User: An arginine on a helix of my target, a MoaD/ThiS family protein, sits against acidic side chains of an antibody Fv. What else makes up the site?

Target: MDVEVKLTGTLAARTGTHSARVGVARDATVADVVDALADELGPQVRAGVLEGSRLRTDTVVVRDSADGEPLTAGSRLREGDTVRFTLAN

Starting Fv: VH: EVQLVQSGAEVKKPGESLKISCKGSGYNFTGSDMGWVRQMPGKGLEWMGIIFIDDGMTRYSPSFQGQVTISADKSITTAYLQWSSLKASDTAMYYCARNLFIDSENRELLWGQGTLVTVSS VL: DIVMTQTPLSSPVTLGQPASISCRSSQSLEDDFGFTYLSWLQQRPGQPPRLLIYEVSNRDSGVPDRFSGSGAGTDFTLKISRVEAEDVGVYYCMQHVVSPITFGGGTKVEIK

Folding the sequences together gives this model.
């Protein structure tokens, strides 16, 4: 399935892009999306978002919808989801 | 309060080294970035590069790659811009700035007061 | 690198009259999601730059509503509906859709 990813602020600066589309397995998690991004954009993506198996405490990940549902590294995604990564100040 | 305070003006000769500083306070320095912008006398703004404080990763504008070194010391919440050998053409105002990659989720762009560097023989 | 071209270079304006500043980019500033990463900065004499407008048309906090931004793709405009004495300075467009960040050459607004 394809997942659309928005990178904002410092993460956009780190990766050099504000957006990506990644292919992941059905029922993939946020962590799986991060791995797919790292494969495409480089390992600095993981360093910018994860601390071991968890999101960094300053990393905010949301399902990009009207309510901005907060996600964790283990949250499962659906076909056509857009996931937004940002660093909280 | 959130602020960026830069080191004072410098007068140097060509061939000398220089390291100027930008101290951040009032925010999560380690979780942030720091960019550097040059403004030559009477000219516009030029982005030089950026450092990500947490892991020390740097990214340079192609025009400045190999010309300067950007670094930081997170223990004293300070970023640095450094030349190994100054040229007269390095005469400029240098600003540090955080969050230059602005969007609706990250709008707190903050600038230092600037450091004037004068290089003349 | 994306080249940003501003016109005019200088804009002398009668107090209370409008000013209009143009910015053109060498390629589209729109990302894959339709967001456009074009910002406007103001630099008053002797001061560092400050953010006025982000994402084409959104005023930063504390920016008066006489400032407005518009445009799409490669063509953008900053307007000041009624220029005040405090608006004197140099205005820059800035793109950050791709690295490196690049700026327009600046437009000096002054009271005539």
């Amino acid at each position: 399935m394809d997942v659309e990813v928005k990178l904002t602020g410092t993460l956009a600066a780190r990766t050099g892009t504000h957006s990506a589309r990644v292919g992941v397995a059905r029922d993939a998690t946020v962590a799986d999306v991060v791995d797919a991004l790292a494969d495409e954009l480089g390992p600095q993506v993981r360093a910018g978002v994860l601390e071991g198996s968890r999101l960094r405490t300053d990393t905010v990940v949301v399902r990009d919808s009207a309510d901005g549902e907060p996600l964790t590294a283990g949250s499962r995604l659906r076909e056509g989801d857009t996931v937004r990564f940002t660093l909280a100040n | 309060e959130v602020q960026l305070v830069q080191s004072g003006a410098e007068v140097k000769k060509p061939g000398e080294s220089l390291k100027i500083s930008c101290k951040g306070s009032g925010y999560n320095f380690t979780g942030s970035d720091m960019g550097w912008v040059r403004q030559m006398p009477g000219k516009g703004l030029e982005w030089m590069g950026i450092i990500f404080i947490d892991d020390g990763m740097t990214r340079y504008s192609p025009s400045f790659q190999g010309q300067v070194t950007i670094s930081a010391d997170k223990s004293i919440t300070t970023a640095y811009l450094q030349w190994s050998s100054l040229k007269a053409s390095d005469t400029a105002m240098y600003y540090c700035a955080r969050n230059l990659f602005i969007d609706s989720e990250n709008r707190e762009l903050l600038w230092g007061q600037g450091t004037l560097v004068t290089v003349s023989s | 690198d994306i080249v940003m071209t501003q016109t005019p270079l200088s804009s002398p304006v009668t107090l209370g009259q409008p000013a209009s500043i143009s910015c053109r980019s060498s390629q589209s500033l729109e990302d894959d999601f339709g967001f456009t990463y074009l910002s406007w900065l103001q630099q008053r004499p002797g001061q560092p730059p400050r953010l006025l407008i982000y994402e084409v048309s959104n005023r930063d906090s504390g920016v008066p509503d006489r400032f407005s931004g518009s445009g799409a793709g490669t063509d953008f405009t900053l307007k000041i509906s009624r220029v005040e004495a405090e608006d004197v300075g140099v205005y820059y467009c800035m793109q950050h859709v791709v690295s490196p960040i690049t700026f327009g050459g600046g437009t000096k607004v002054e009271i005539k």

Model: That arginine, target R14, forms salt bridges with heavy-chain D54 and D55, numbering each chain sequentially. CDR-H3 meets the target around G9 and A13, while the light chain covers target K6, H18 and S19. All structures and binding changes here are computed predictions, unconfirmed by measurement.

User: What does heavy-chain I50R do?

Model: It is predicted to diminish binding, so the start remains the parent sequence. This CDR-H2 isoleucine only grazes target A13. The arginine variant cannot be placed reliably, leaving the cause unclear.

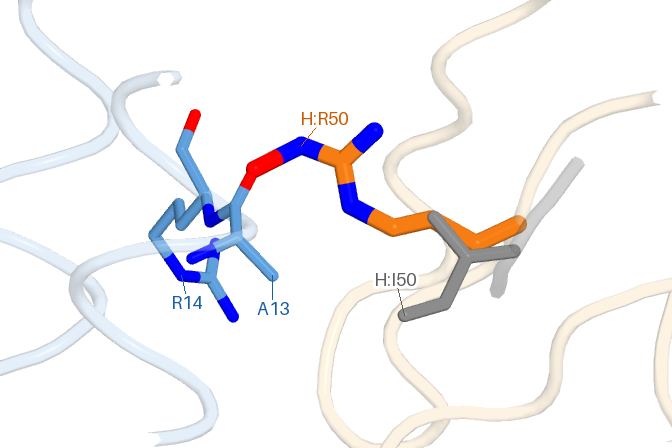
Heavy-chain I50R, with the old side chain gray, the new one orange, and target A13 and R14 blue. These views use one predicted model apiece and draw its polar contacts as dashes; only those that persist from model to model count as bonds in the text.

User: And heavy-chain M57F with E105G?

Model: The prediction is about level, and neither is kept. Either side chain at CDR-H2 position 57 rests against target R14 and Q44. Glycine in CDR-H3 gives up a salt bridge to target R84, which may be dispensable or offset by the other mutation.

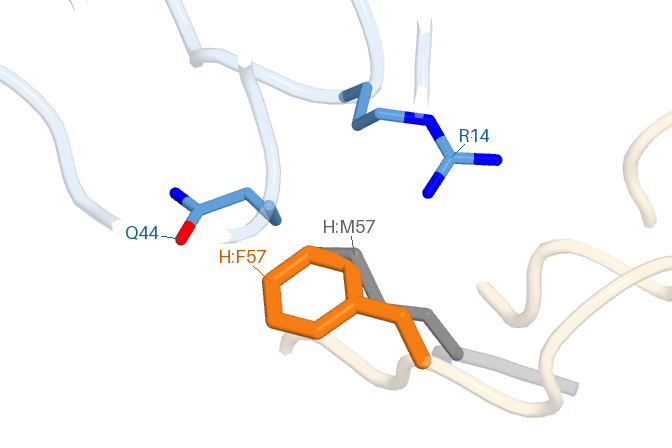
Heavy-chain M57F beside target R14 and Q44.

User: What about light-chain D32N?

Model: This variant comes out ahead in the prediction and becomes the parent sequence. The CDR-L1 aspartate hardly reaches target S19, whereas asparagine settles against it with a backbone hydrogen bond. A neutral amide may sit more easily along this strand than a charge. Heavy-chain F101 also gains contact with target G16.

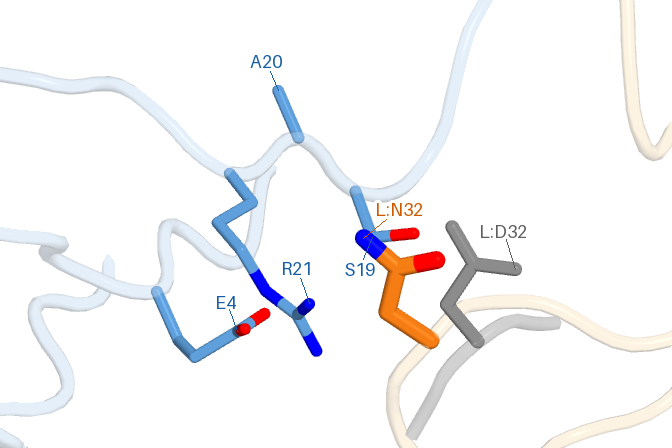
Light-chain D32N with target E4, S19, A20 and R21.

User: Heavy-chain F101Y together with light-chain H96D?

Model: Modelled binding holds steady, so the parent sequence stays. The CDR-H3 tyrosine adds contact with target A12, and the CDR-L3 aspartate adds a hydrogen bond to target H18. Losses may cancel those gains: heavy-chain F52 leaves target T10, and heavy-chain D103 loses its hydrogen bond to target G9.

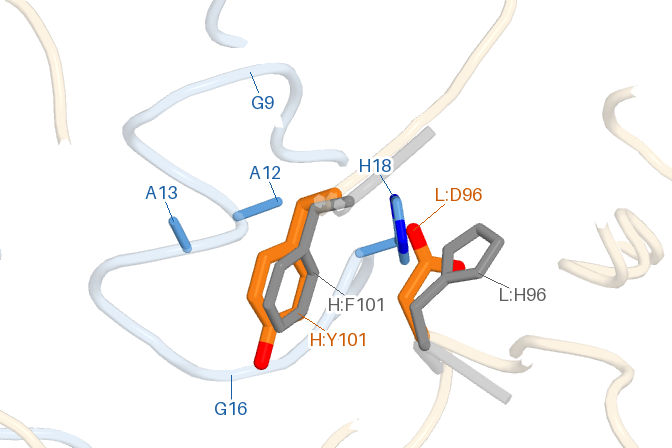
Heavy-chain F101Y and light-chain H96D near target A12, A13, G16 and H18.

User: How does light-chain S99N fare?

Model: It roughly ties in the prediction and is set aside. Asparagine still touches target G16 but lacks serine's backbone-to-backbone hydrogen bond, suggesting that CDR-L3 can manage without it.

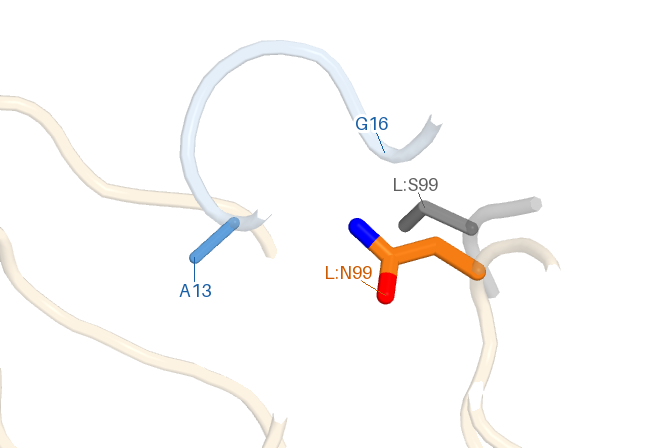
Light-chain S99N with target A13 and G16.

User: And light-chain D31L plus S99F?

Model: The modelled interaction gets weaker, and both are dropped. In CDR-L1, position 31 shifts from target S19 to H18, and neighbouring N32 loses its hold on S19. Phenylalanine abandons serine's contact with target G16. Larger hydrophobic groups may suit these polar spots poorly, though either mutation could be responsible.

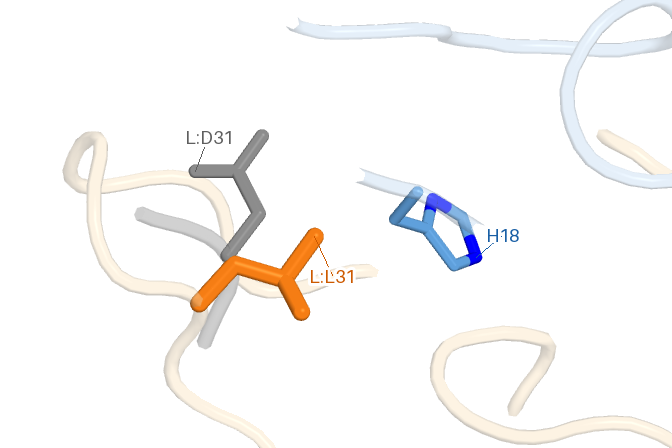
Light-chain D31L near target H18, with the old binder overlaid on the new pose.

User: What happens with light-chain Y37T?

Model: It comes out behind in the prediction, so tyrosine stays. Threonine still meets target H18, but light-chain D31 loses contact with target S19, N32 loses its hydrogen bond there, and heavy-chain F101 leaves target G16. The large ring may brace CDR-L1 in position.

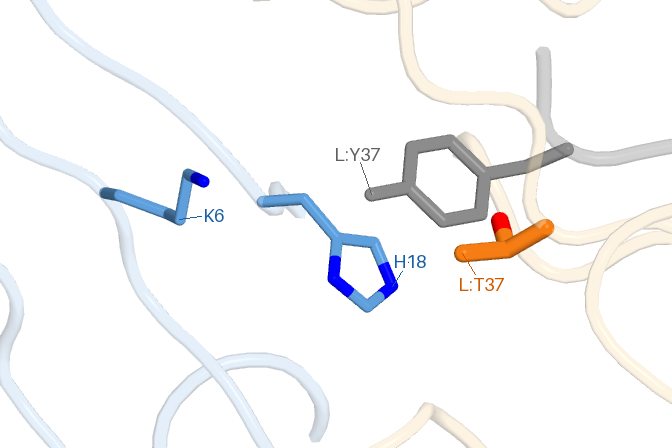
Light-chain Y37T beside target K6 and H18.

User: Heavy-chain M57F with light-chain F35D?

Model: The pair is predicted to boost binding, and both enter the parent sequence. In CDR-L1, a ring lying against target K6 gives way to an aspartate that forms a salt bridge with it. Heavy-chain position 57 touches target Q44 as before. Light-chain N32 adds a hydrogen bond to target S19, while heavy-chain E105 trades its bridge to target R84 for contact with T8. Matching the lysine's charge is a plausible explanation, but neither mutation is tested alone.

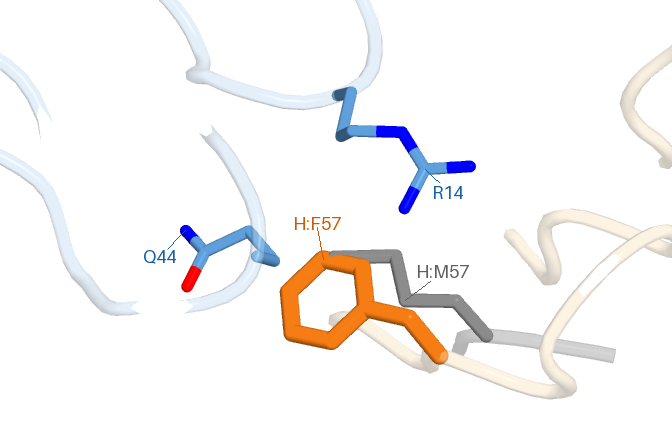
Heavy-chain M57F with target R14 and Q44.

User: What of light-chain D31N and N32S?

Model: Together they are predicted to diminish binding and are not kept. Asparagine 31 loses aspartate's salt bridge to target K6 and its contact with H18. The shorter serine loses the hydrogen bonds to target S19, and light-chain Y37 stops bonding to K6. This polar network probably matters, though the two effects cannot be separated.

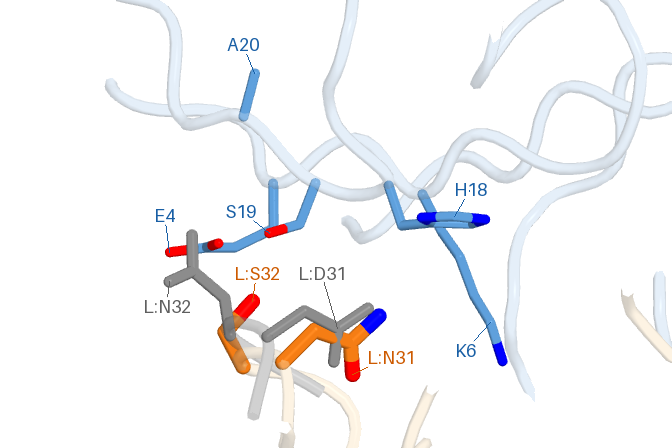
Light-chain D31N and N32S among target E4, K6, H18 and S19.

User: And heavy-chain F52V with F101Y?

Model: The modelled interaction gets stronger, making this variant the parent sequence. In CDR-H2, valine keeps contact with target R14 but releases T10 and A13, which heavy-chain D33 now touches. Tyrosine extends phenylalanine's coverage of target A13 and G16 to A12 and H18. Hydrogen bonds to target G9 and H18 disappear elsewhere, and heavy-chain D54 nears the like-charged target D58. Since F101Y ties when paired with light-chain H96D, the smaller valine may help the loops settle, but neither mutation earns sole credit.

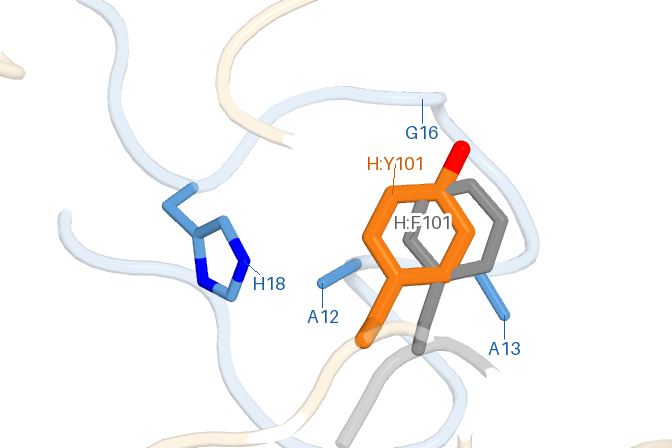
Heavy-chain F101Y with target A12, A13, G16 and H18.

User: How about heavy-chain D103T?

Model: Predicted binding is essentially unchanged, so aspartate remains. It only skims target T8, G9 and H18, and threonine skims just H18, so this CDR-H3 position seems peripheral. Light-chain H96 regains its backbone hydrogen bond to H18 without evident benefit.

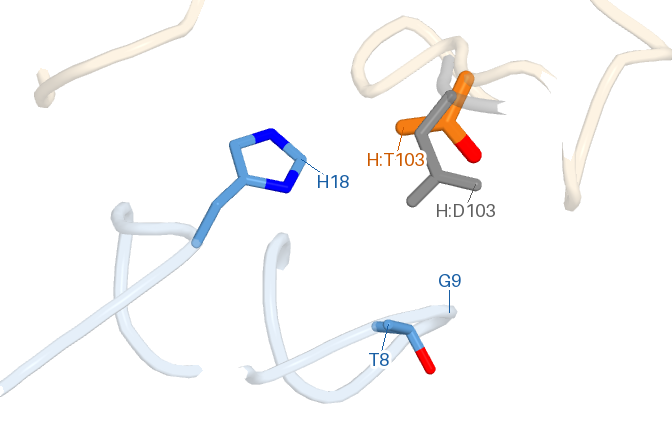
Heavy-chain D103T near target T8, G9 and H18.

User: Heavy-chain D33M?

Model: The prediction hardly moves, and the parent sequence stands. Methionine in CDR-H1 keeps aspartate's contacts with target T10 and A13 and reaches G9. Heavy-chain V52 and R59 also gain contacts, but Y101 withdraws from target G16 and H18, perhaps evening the balance.

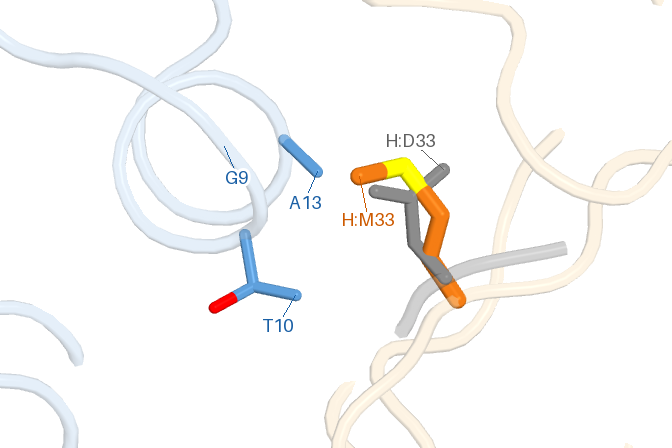
Heavy-chain D33M beside target G9, T10 and A13.

User: What does light-chain V97H change?

Model: It comes out about even in the prediction and is not adopted. Both CDR-L3 side chains merely brush target G16, T17 and H18. Nearby, light-chain N32 exchanges contacts with target S19 for E4.

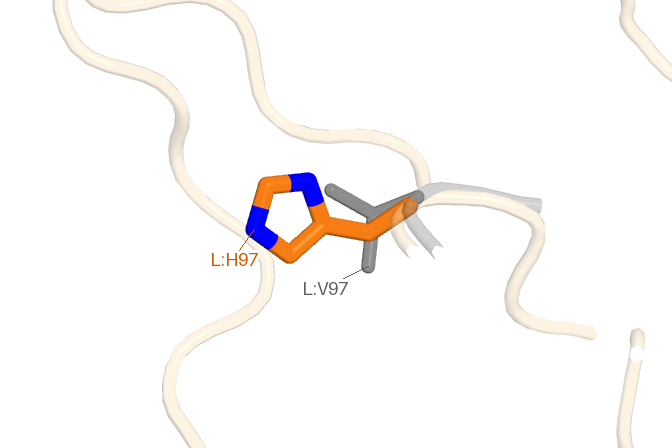
A close view of light-chain V97H.

User: And heavy-chain R59K?

Model: The modelled interaction stays similar, so arginine is retained. Lysine preserves the charge in CDR-H2 but loses the hydrogen bond to the backbone of target A13, suggesting that bond contributes little.

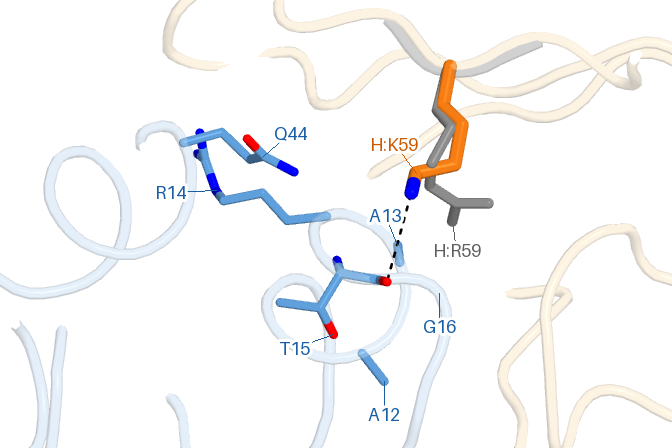
Heavy-chain R59K near target A13, R14, T15, G16 and Q44.

User: Heavy-chain R59Y with N106S?

Model: There is no clear predicted change, and neither carries forward. Tyrosine keeps the backbone bond to target A13, leans against it and also bonds to the backbone of G16. In CDR-H3, serine is as marginal near target G9 as asparagine. Other hydrogen bonds return, possibly offset by heavy-chain F57 leaving target R14.

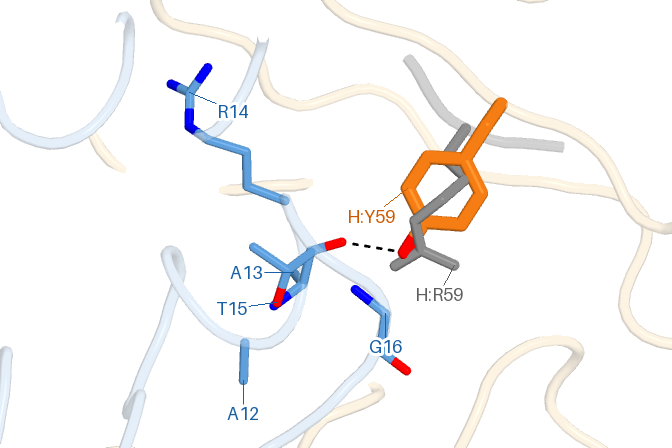
Heavy-chain R59Y with target A13, R14 and G16.

User: Which design is best overall?

Model: The variant with heavy-chain F52V, M57F and F101Y and light-chain D32N and F35D. It comes out far ahead of the start in the prediction, with moderate confidence in its modelled interface.

Final Fv: VH: EVQLVQSGAEVKKPGESLKISCKGSGYNFTGSDMGWVRQMPGKGLEWMGIIVIDDGFTRYSPSFQGQVTISADKSITTAYLQWSSLKASDTAMYYCARNLYIDSENRELLWGQGTLVTVSS VL: DIVMTQTPLSSPVTLGQPASISCRSSQSLEDNFGDTYLSWLQQRPGQPPRLLIYEVSNRDSGVPDRFSGSGAGTDFTLKISRVEAEDVGVYYCMQHVVSPITFGGGTKVEIK

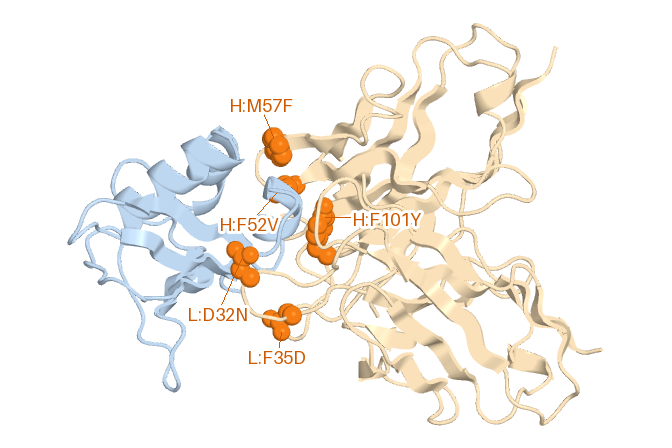
The whole final complex, with the target pale blue, the binder pale orange and side chains that differ from the start as orange spheres.

User: So what does this target want from a binder?

Model: Along the target's strands, the predictions favor acidic light-chain D31 and D35 around target K6, and a neutral amide at light-chain 32 against target S19. Aromatic rings flank them: light-chain F33, never varied, lies across the strands, and Y37 meets target K6 and H18.

At the helix, the favored design keeps the unvaried heavy-chain D54 and D55 paired with target R14. It combines a small hydrophobic side chain at heavy-chain 52 with phenylalanine at 57 and tyrosine at 101, the last covering target A12 and A13. Heavy-chain 33, 59 and 103 and light-chain 97 tolerate the mutations tried.

The predictions argue against arginine at heavy-chain 50, threonine at light-chain 37, and the light-chain pairs D31L with S99F and D31N with N32S. Each of those light-chain variants loosens CDR-L1's modelled hold on target S19, so that contact looks worth protecting.